# Designing a nanobody against PotA

The starting design was a 120-residue nanobody for which no confident pose on the target was predicted. That target was PotA, the ATP-binding protein of a spermidine/putrescine importer. Every structure and outcome described here was computed, not measured.

Target sequence: MTNKQLKLINVSKYFNDFTAVNNISIDIEYGEFLTLLGPSGSGKTTTLNMVAGFENPSSGQILLEQQDITTVPPNKRNIGMVFQNYALFPHMTVFNNIAFPLKMRKISTKKIKKKTNEILELVKLPDLGERYPNQLSGGQQQRIALARALVFKPKILLMDEPLGALDKKLRDHMRLEIKHLQNNLNITVIYVTHDQEEALTMSDRIAIMNNGNIVQLDTPEKLYNSPAKLFVSNFIGESNSLKGKTIKADKDFIKIQTIHG

Starting nanobody: QVQLQESGGGLVQAGGSLRLSCAASGSVPYILGMGWYRQAPGKEREFVAGIFFLDDEKYADSVKGRFTISRDNDTVYLQMNSLKPEDTAVYYCAAATRNSRDEPSSFEYWGQGTQVTVSS

Predicted starting complex, target first:
């Protein structure tokens, strides 16, 4: 049997009479970039929050490296999180923002300094430790949020619409930076977005979510070539402009083509 | 590619100390871990010590308390104290450019080795 790094097994979440997530199962490989893609209300953020431990599943199990973490508190899961607005503490320096999770883990001051400086080198911001978040570009803030999420060596990294507030050009740049960092660290990522271009360009696999269900879970190429349902075909084709290619729709069929290279 | 250059080996009496260093050079990718292996004549190469991403140190049981690994950027050091004749070996520097969860078996690049000889 192949061991997966993370498994969601028949996971559901109800809020009173509302079903936010309806009996989903996902297996995630070590080092995989998995994206949850869908519209508002699809269950993608609730799914991410259940993995993080901010929401308890109503039913089902979550296994991290074969350990049942379903009821484990967030601070005990060894999972890093990047929030949509980065959630940097504006009254703390860059150094203190990154060091915060180490201080909560009661790491010695000497080790905190060494680890924080090392992660700043990794994200290519070695001289910014004494700055405050309001002195940083959006891209720099994003890299500091990543550094904070990574500094304690999490088993997986969760990202909740981390590029949502950025303009197109900065989003394109930061997508490359996130992907390069993920490749270098060989870290498993669960990425939540409603942006099709982010999903198609960054992901090893994409889970299309709608109304609390996984509609299709495949590689970007398969989602283009073999959409399982009309919803997936329409959703993927609606505003896609991958790598400058124009998508031409046939009357009876939608053909989507990506640029090689 | 990553190129590793060891230095600091030599002859020392039992109870003495040596400090090995290894400088990594070359182009991308980022070096996530560095360490030391050793091989005595007629024996298998064995792990000695490693220092991995975010200052995670690991030591073989045979050297714990006597050897200290440290890293400064792309240079790794091995401080060897209270040396024993059994520590006689060729010491090889190693580096990892991918995160395999900081396991010693993840090393991809190797130096040429430096001889350490501990006389009784």
């Amino acid at each position: 049997m192949t061991n997966k790094q993370l498994k969601l097994i028949n996971v559901s979440k109800y809020f009173n009479d509302f079903t936010a997530v309806n009996n989903i199962s996902i297996d995630i490989e070590y080092g995989e970039f998995l994206t949850l893609l869908g519209p508002s209300g699809s269950g993608k953020t609730t799914t991410l929050n259940m993995v993080a431990g901010f929401e308890n599943p109503s039913s089902g199990q979550i296994l991290l490296e074969q350990q049942d973490i379903t009821t484990v508190p967030p601070n005990k899961r060894n999972i890093g999180m990047v929030f949509q607005n980065y959630a940097l503490f504006p009254h703390m320096t860059v150094f203190n923002n990154i060091a915060f999770p180490l201080k909560m883990r009661k790491i010695s001051t000497k080790k905190i300094k060494k680890k924080t400086n090392e992660i700043l080198e990794l994200v290519k911001l070695p001289d910014l430790g004494e700055r405050y978040p309001n002195q940083l570009s959006g891209g720099q803030q994003q890299r500091i949020a990543l550094a904070r999420a990574l500094v304690f060596k999490p088993k997986i990294l969760l990202m909740d619409e981390p590029l949502g507030a950025l303009d197109k050009k900065l989003r394109d740049h930061m997508r490359l930076e996130i992907k390069h960092l993920q490749n270098n660290l060989n870290i498993t990522v669960i990425y939540v977005t409603h942006d099709q271009e982010e999903a198609l360009t960054m992901s090893d696999r994409i889970a299309i979510m709608n109304n609390g269900n996984i509609v299709q879970l495949d590689t970007p190429e398969k989602l283009y070539n073999s959409p399982a349902k009309l919803f997936v075909s329409n959703f993927i084709g609606e505003s896609n402009s991958l790598k400058g290619k124009t998508i031409k729709a046939d009357k009876d069929f939608i053909k989507i083509q990506t640029i090689h290279g | 590619q990553v190129q590793l250059q060891e230095s600091g080996g030599g002859l020392v009496q039992a109870g003495g100390s040596l400090r090995l260093s290894c400088a990594a050079s070359g182009s991308v990718p980022y070096i996530l871990g560095m360490g030391w292996y050793r091989q005595a004549p007629g024996k298998e190469r064995e792990f000695v010590a490693g220092i991995f991403f975010l200052d995670d140190e690991k030591y073989a049981d045979s050297v714990k308390g006597r050897f200290t690994i440290s890293r400064d950027n792309d240079t790794v050091y091995l401080q060897m104290n209270s040396l024993k004749p059994e520590d006689t070996a060729v010491y090889y520097c190693a580096a990892a450019t991918r995160n395999s969860r900081d396991e010693p078996s993840s090393f991809e690049y190797w130096g040429q080795g430096t001889q350490v000889t501990v006389s009784s």

Residues are numbered sequentially along each chain, without an antibody numbering scheme. All mutations were in the nanobody's binding loops, CDR1 to CDR3.

## Round 1: N99L

N99, in CDR3, had no reliable contacts in the unplaced starting design. Changing it to leucine was computed to be highly favorable, and the mutation was kept.

L99 packed against the target's L185 and formed a backbone-to-backbone hydrogen bond with its N184. Since asparagine has the same backbone groups, the gain probably came from pairing two nonpolar side chains.

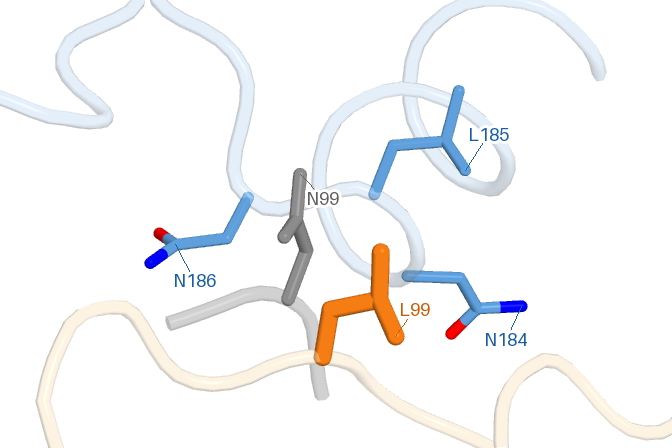
N99L near the target's N184, L185 and N186, with the old side chain gray, the new one orange and target residues blue. The close-ups each come from a single predicted structure, whose polar contacts are dashed; the description keeps to bonds found in a majority of the models.

## Round 2: L32F, F53L and L54F

In CDR1, L32 lay against the target's N184 and L185. In CDR2, F53 touched target residues I119, L122 and L185, while L54 packed against K115, E118, V151 and K153 and made backbone hydrogen bonding contacts with K115 and E118.

The triple mutant was a far poorer predicted binder and could not be placed reliably. All three positions stayed hydrophobic, suggesting that shape mattered too.

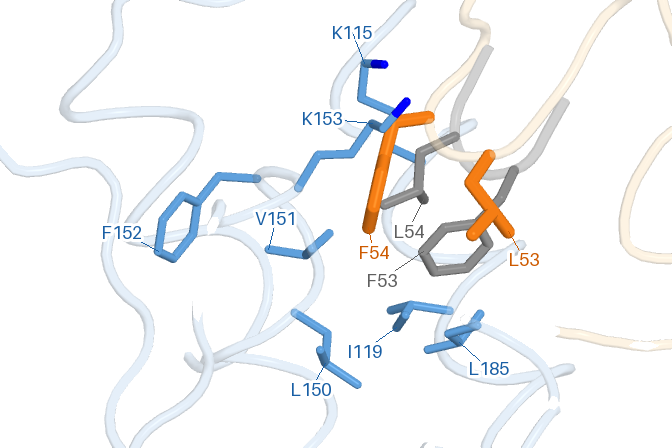
L54F and F53L overlaid on the earlier pose, near target residues K115, I119, V151 and L185.

## Round 3: V28I, Y30K and R98K

V28 in CDR1 had no steady partner, the nanobody's Y30 touched the target's L122, and R98 in CDR3 touched its N184. Predicted binding was essentially unchanged, and the mutations were not adopted.

K98 still met N184, but neither I28 nor K30 engaged the target steadily, and L32 lost its contact with L185. Those lost contacts appeared dispensable here.

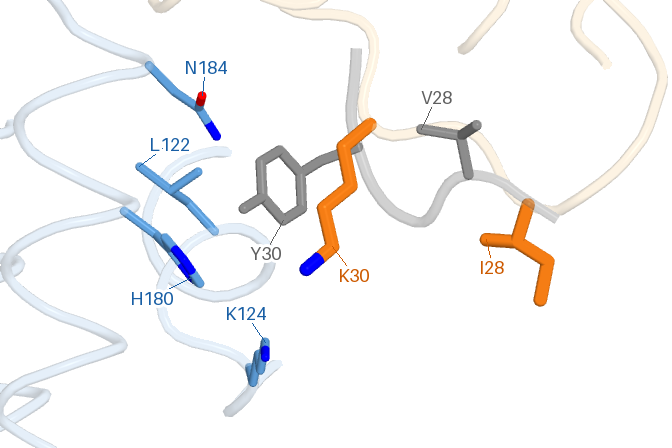
Y30K and V28I with target residues L122, K124, H180 and N184.

## Round 4: F53M, D56R and R101K

F53 occupied the target's hydrophobic patch, D56 in CDR2 formed a salt bridge with the target's K153, and R101 in CDR3 rested on the target's Y30. Replacing them was computed to be strongly unfavorable.

No dependable pose remained. Arginine may have been repelled by K153, or methionine may have fitted less well than the ring, but the effects could not be separated.

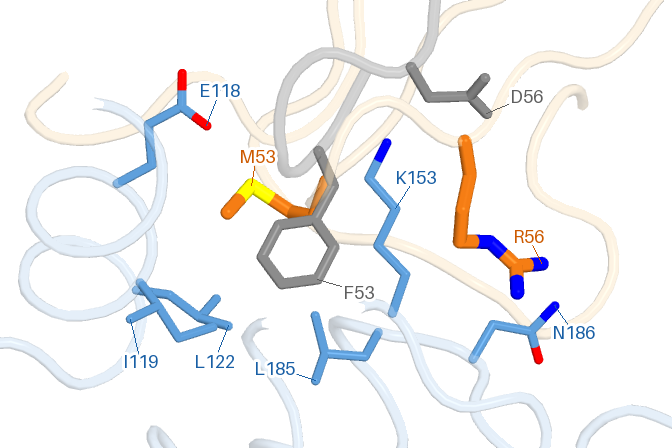
F53M and D56R with target residues I119, L122, K153 and L185.

## Round 5: L54K

L54 sat among the target's K115, E118, V151 and K153. Lysine here gave a much poorer predicted binder, with no settled pose.

Despite the nearby glutamate, the site apparently suited a branched nonpolar side chain better than a positive charge between two target lysines.

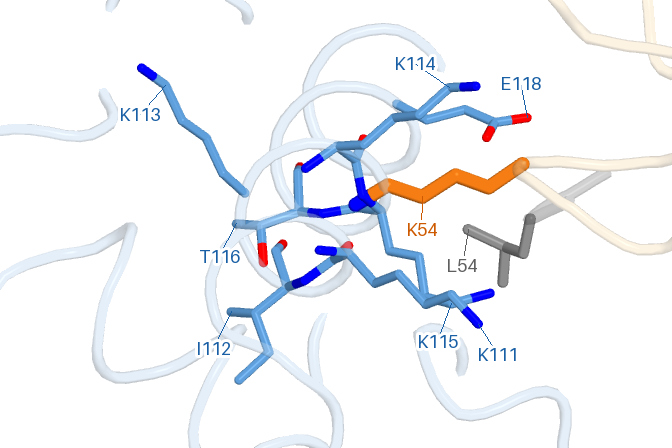
L54K overlaid on the earlier pose, near target residues K114, K115 and E118.

## Round 6: L32Y

L32 packed against the target's N184 and L185. Its replacement by tyrosine was computed to be very unfavorable.

The model no longer placed the nanobody confidently. A rigid aromatic ring was probably too bulky for the space, which would also fit the result with L32F in round 2.

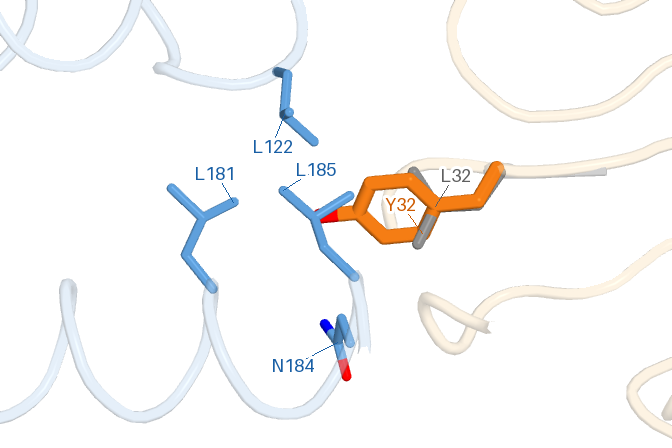
L32Y overlaid on the earlier pose, near target residues L122, N184 and L185.

## Round 7: D55S

D55, in CDR2, touched the target's K114 and formed a salt bridge with it, but also lay near the like-charged E118. Serine made little difference to predicted binding, so aspartate stayed.

S55 only grazed both residues. Losing an attraction and a repulsion together may have canceled out.

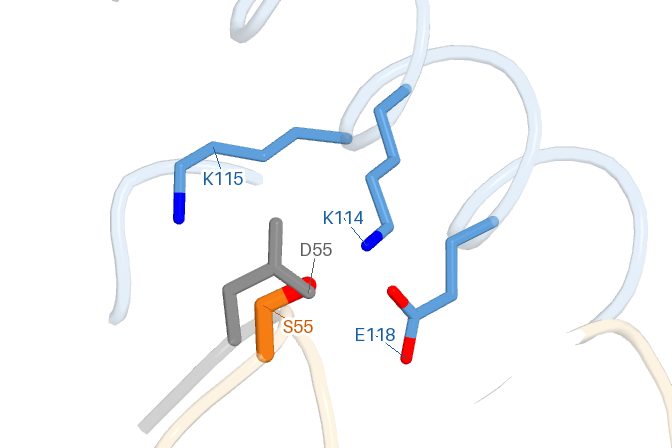
D55S with target residues K114, K115 and E118.

## Round 8: L32D, F53P and R101F

L32 and F53 shared the target's L185, while R101 contacted the target's Y30. This combination was a far poorer predicted binder than the best design so far.

Its pose was unresolved. Plausible causes included placing a charge beside a nonpolar surface and exchanging a large ring for backbone-constraining proline.

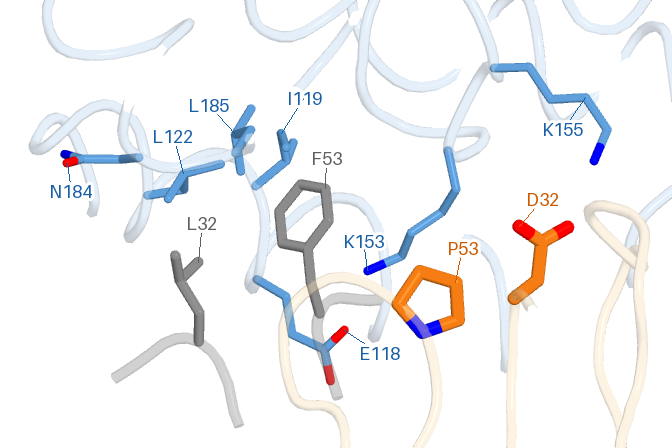
F53P and L32D with target residues I119, L122, N184 and L185.

## Round 9: L99Y, S100F and R101V

Along CDR3, L99 engaged the target's N184 and L185, S100 brushed its N186, and R101 touched its Y30. Changing all three was computed to be unfavorable.

The nanobody shifted. Y99 packed against the target's K153, L185 and I187 and hydrogen-bonded to the backbones of L150, K153 and L185, while F100 and V101 found no steady partners. Other contacts appeared, including a salt bridge from D56 to the target's K111. However, L32, L54 and D55 lost their packing on the target's N184, E118 and K114, respectively. The new contacts apparently did not compensate for the disturbed fit.

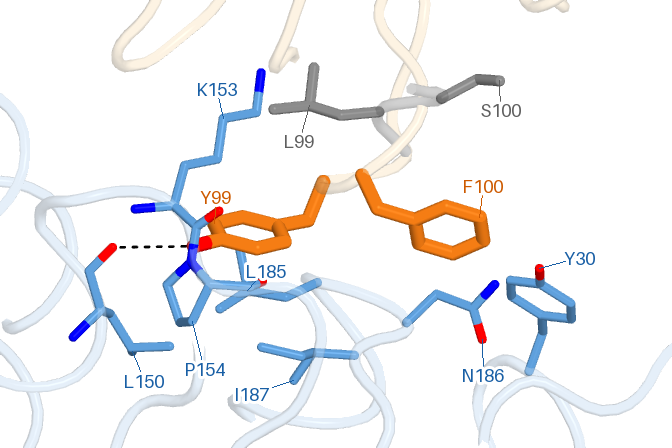
L99Y and S100F near target residues L150, K153, L185 and I187, with the earlier nanobody overlaid on the new pose.

## Round 10: Y30L, R98K and E108R

The nanobody's Y30 and R98 touched the target's L122 and N184, respectively, while E108 in CDR3 had no steady partner. The result was a better predicted binder and became the best design so far.

L30 and K98 preserved the old contacts, and R108 remained unengaged. Elsewhere, the nanobody's E103 gained a salt bridge with the target's K153. This may have helped, although no single mutation could be credited.

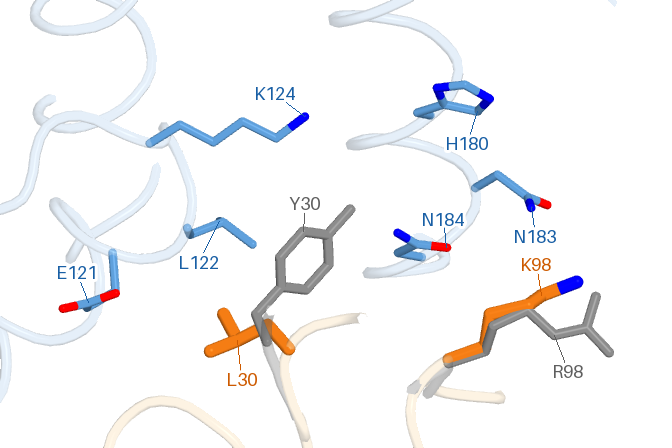
Y30L and R98K with target residues L122, H180, N183 and N184.

## Round 11: P29D

P29, in CDR1, made no lasting contact with the target. Aspartate in its place was computed to be strongly unfavorable.

D29 found no partner either. The nanobody's R71 gained a salt bridge with the target's E118, but L30 left the target's L122 and E103 lost its bridge to K153. Removing proline may have altered the loop's shape in this sequence context.

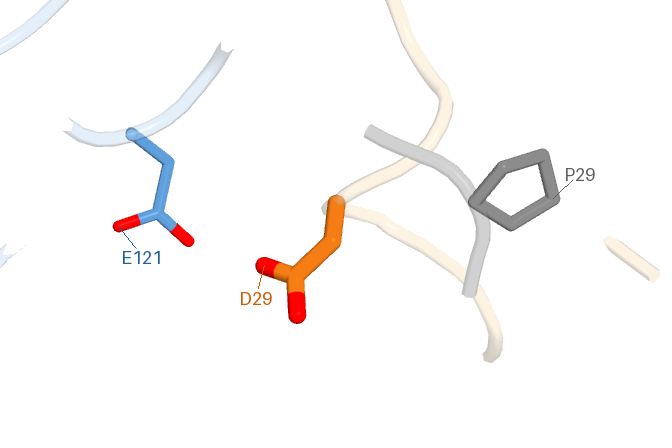
P29D near the target's E121, with the earlier nanobody overlaid on the new pose.

## Round 12: L54P

L54 provided both packing and backbone hydrogen bonding around the target's K115 and E118. With proline there, the nanobody was a much poorer predicted binder.

No reliable pose emerged. Proline lacks a backbone NH and leucine's reach, so like lysine it probably could not reproduce the original fit.

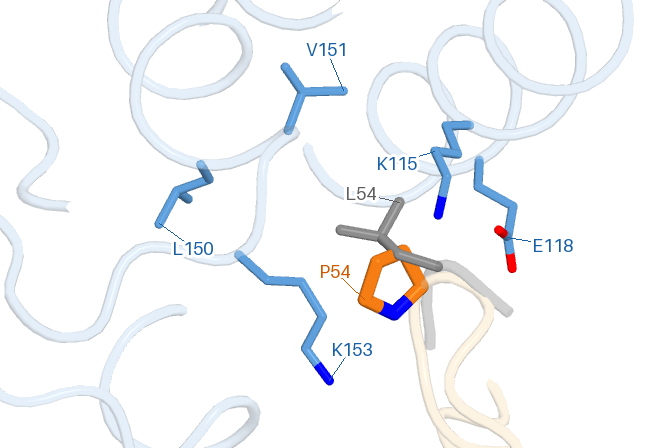
L54P overlaid on the earlier pose, near target residues K115, E118, V151 and K153.

## Round 13: F53Q, S100A and R101T

F53 now touched the target's E118 as well as I119, L122 and L185. S100 skimmed the target's N186, and R101 lay on its Y30. Together, the mutations were computed to be highly unfavorable.

The nanobody's placement became uncertain. Polar glutamine was probably ill suited to the hydrophobic patch, though the CDR3 changes may have contributed.

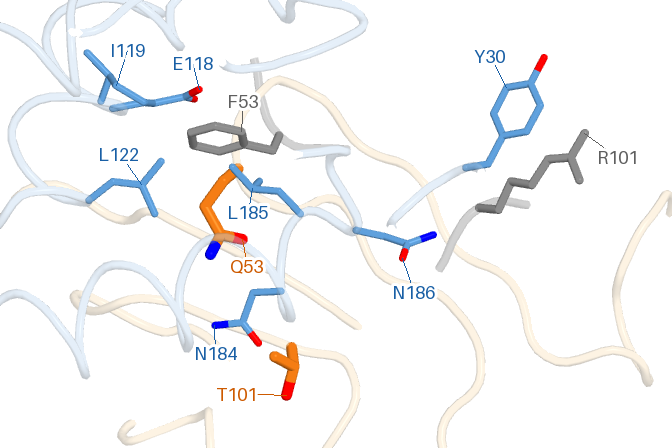
F53Q and R101T with target residues Y30, I119, L122 and L185.

## Round 14: L32Y, F53M and K98D

L32 and F53 flanked the target's L185, and K98 touched its N184. This variant was a far poorer predicted binder, lacking a trustworthy pose.

L32Y alone had been enough to produce such a result in round 6, so little could be inferred about the other mutations.

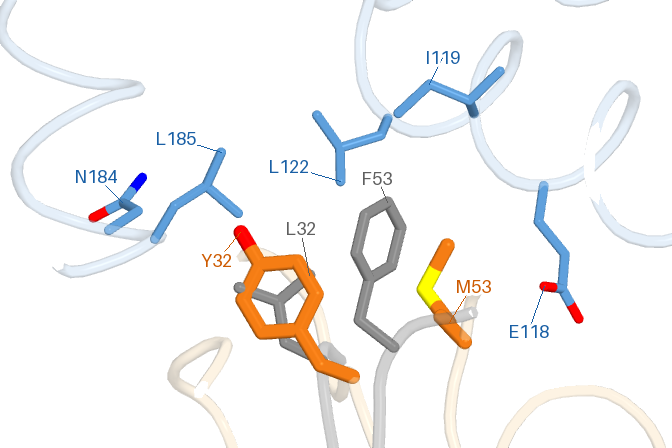
F53M and L32Y with target residues I119, L122, N184 and L185.

## Round 15: P29D, L30Y and E103Y

P29 had no steady partner, L30 packed against the target's L122, and E103 paired with its K153. The combination was computed to be favorable and was kept.

D29 now hydrogen-bonded to the target's H180. The nanobody's restored Y30 packed against the target's E118 and L122 and hydrogen-bonded to E118, which F53 no longer touched. Y103 made only glancing contact with K153. The new CDR1 bonds may have outweighed the lost salt bridge. Given round 11, the effect of P29D evidently depended on the accompanying changes.

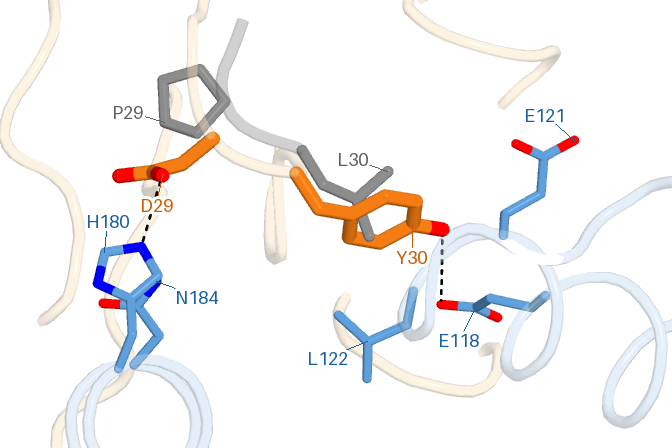
L30Y and P29D with target residues E118, L122 and H180.

## The final design

Round 15 gave the best design overall, a far better predicted binder than the start, with a confidently modelled interface. It carried P29D, R98K, N99L, E103Y and E108R.

Final nanobody: QVQLQESGGGLVQAGGSLRLSCAASGSVDYILGMGWYRQAPGKEREFVAGIFFLDDEKYADSVKGRFTISRDNDTVYLQMNSLKPEDTAVYYCAAATKLSRDYPSSFRYWGQGTQVTVSS

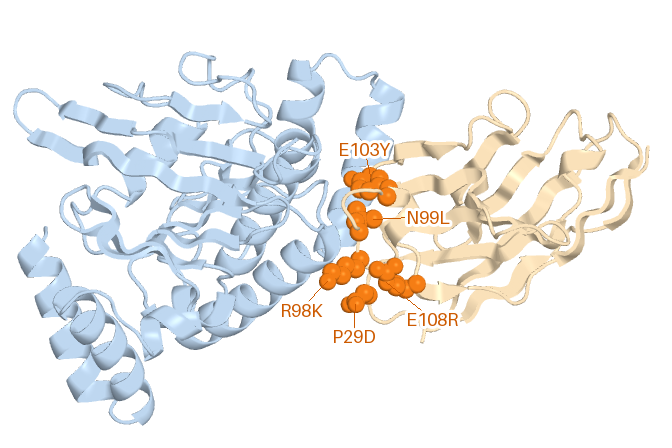
The final complex, with the target pale blue, the nanobody pale orange and side chains that differ from the start as orange spheres.

## What PotA wants from a binder

The predictions favored hydrophobic side chains of the right shape on the helical surface formed by the target's I119, L122, V151 and L185. Single mutations supported leucine at nanobody positions 32, 54 and 99. Phenylalanine at 53 also appeared important, although it was only ever replaced alongside other residues.

Around this core, the favored design paired nanobody D29 with target H180, Y30 with E118, and D56 with K153, while K98 rested on target N183 and N184 and R101 on target Y30. Positions 30 and 55 tolerated some variation.

The predictions argued against aromatic bulk at 32, lysine or proline at 54, and aspartate at 29 without supporting changes. They also disfavored a bulkier 99–100 stretch combined with valine at 101, which gained contacts but displaced the nanobody.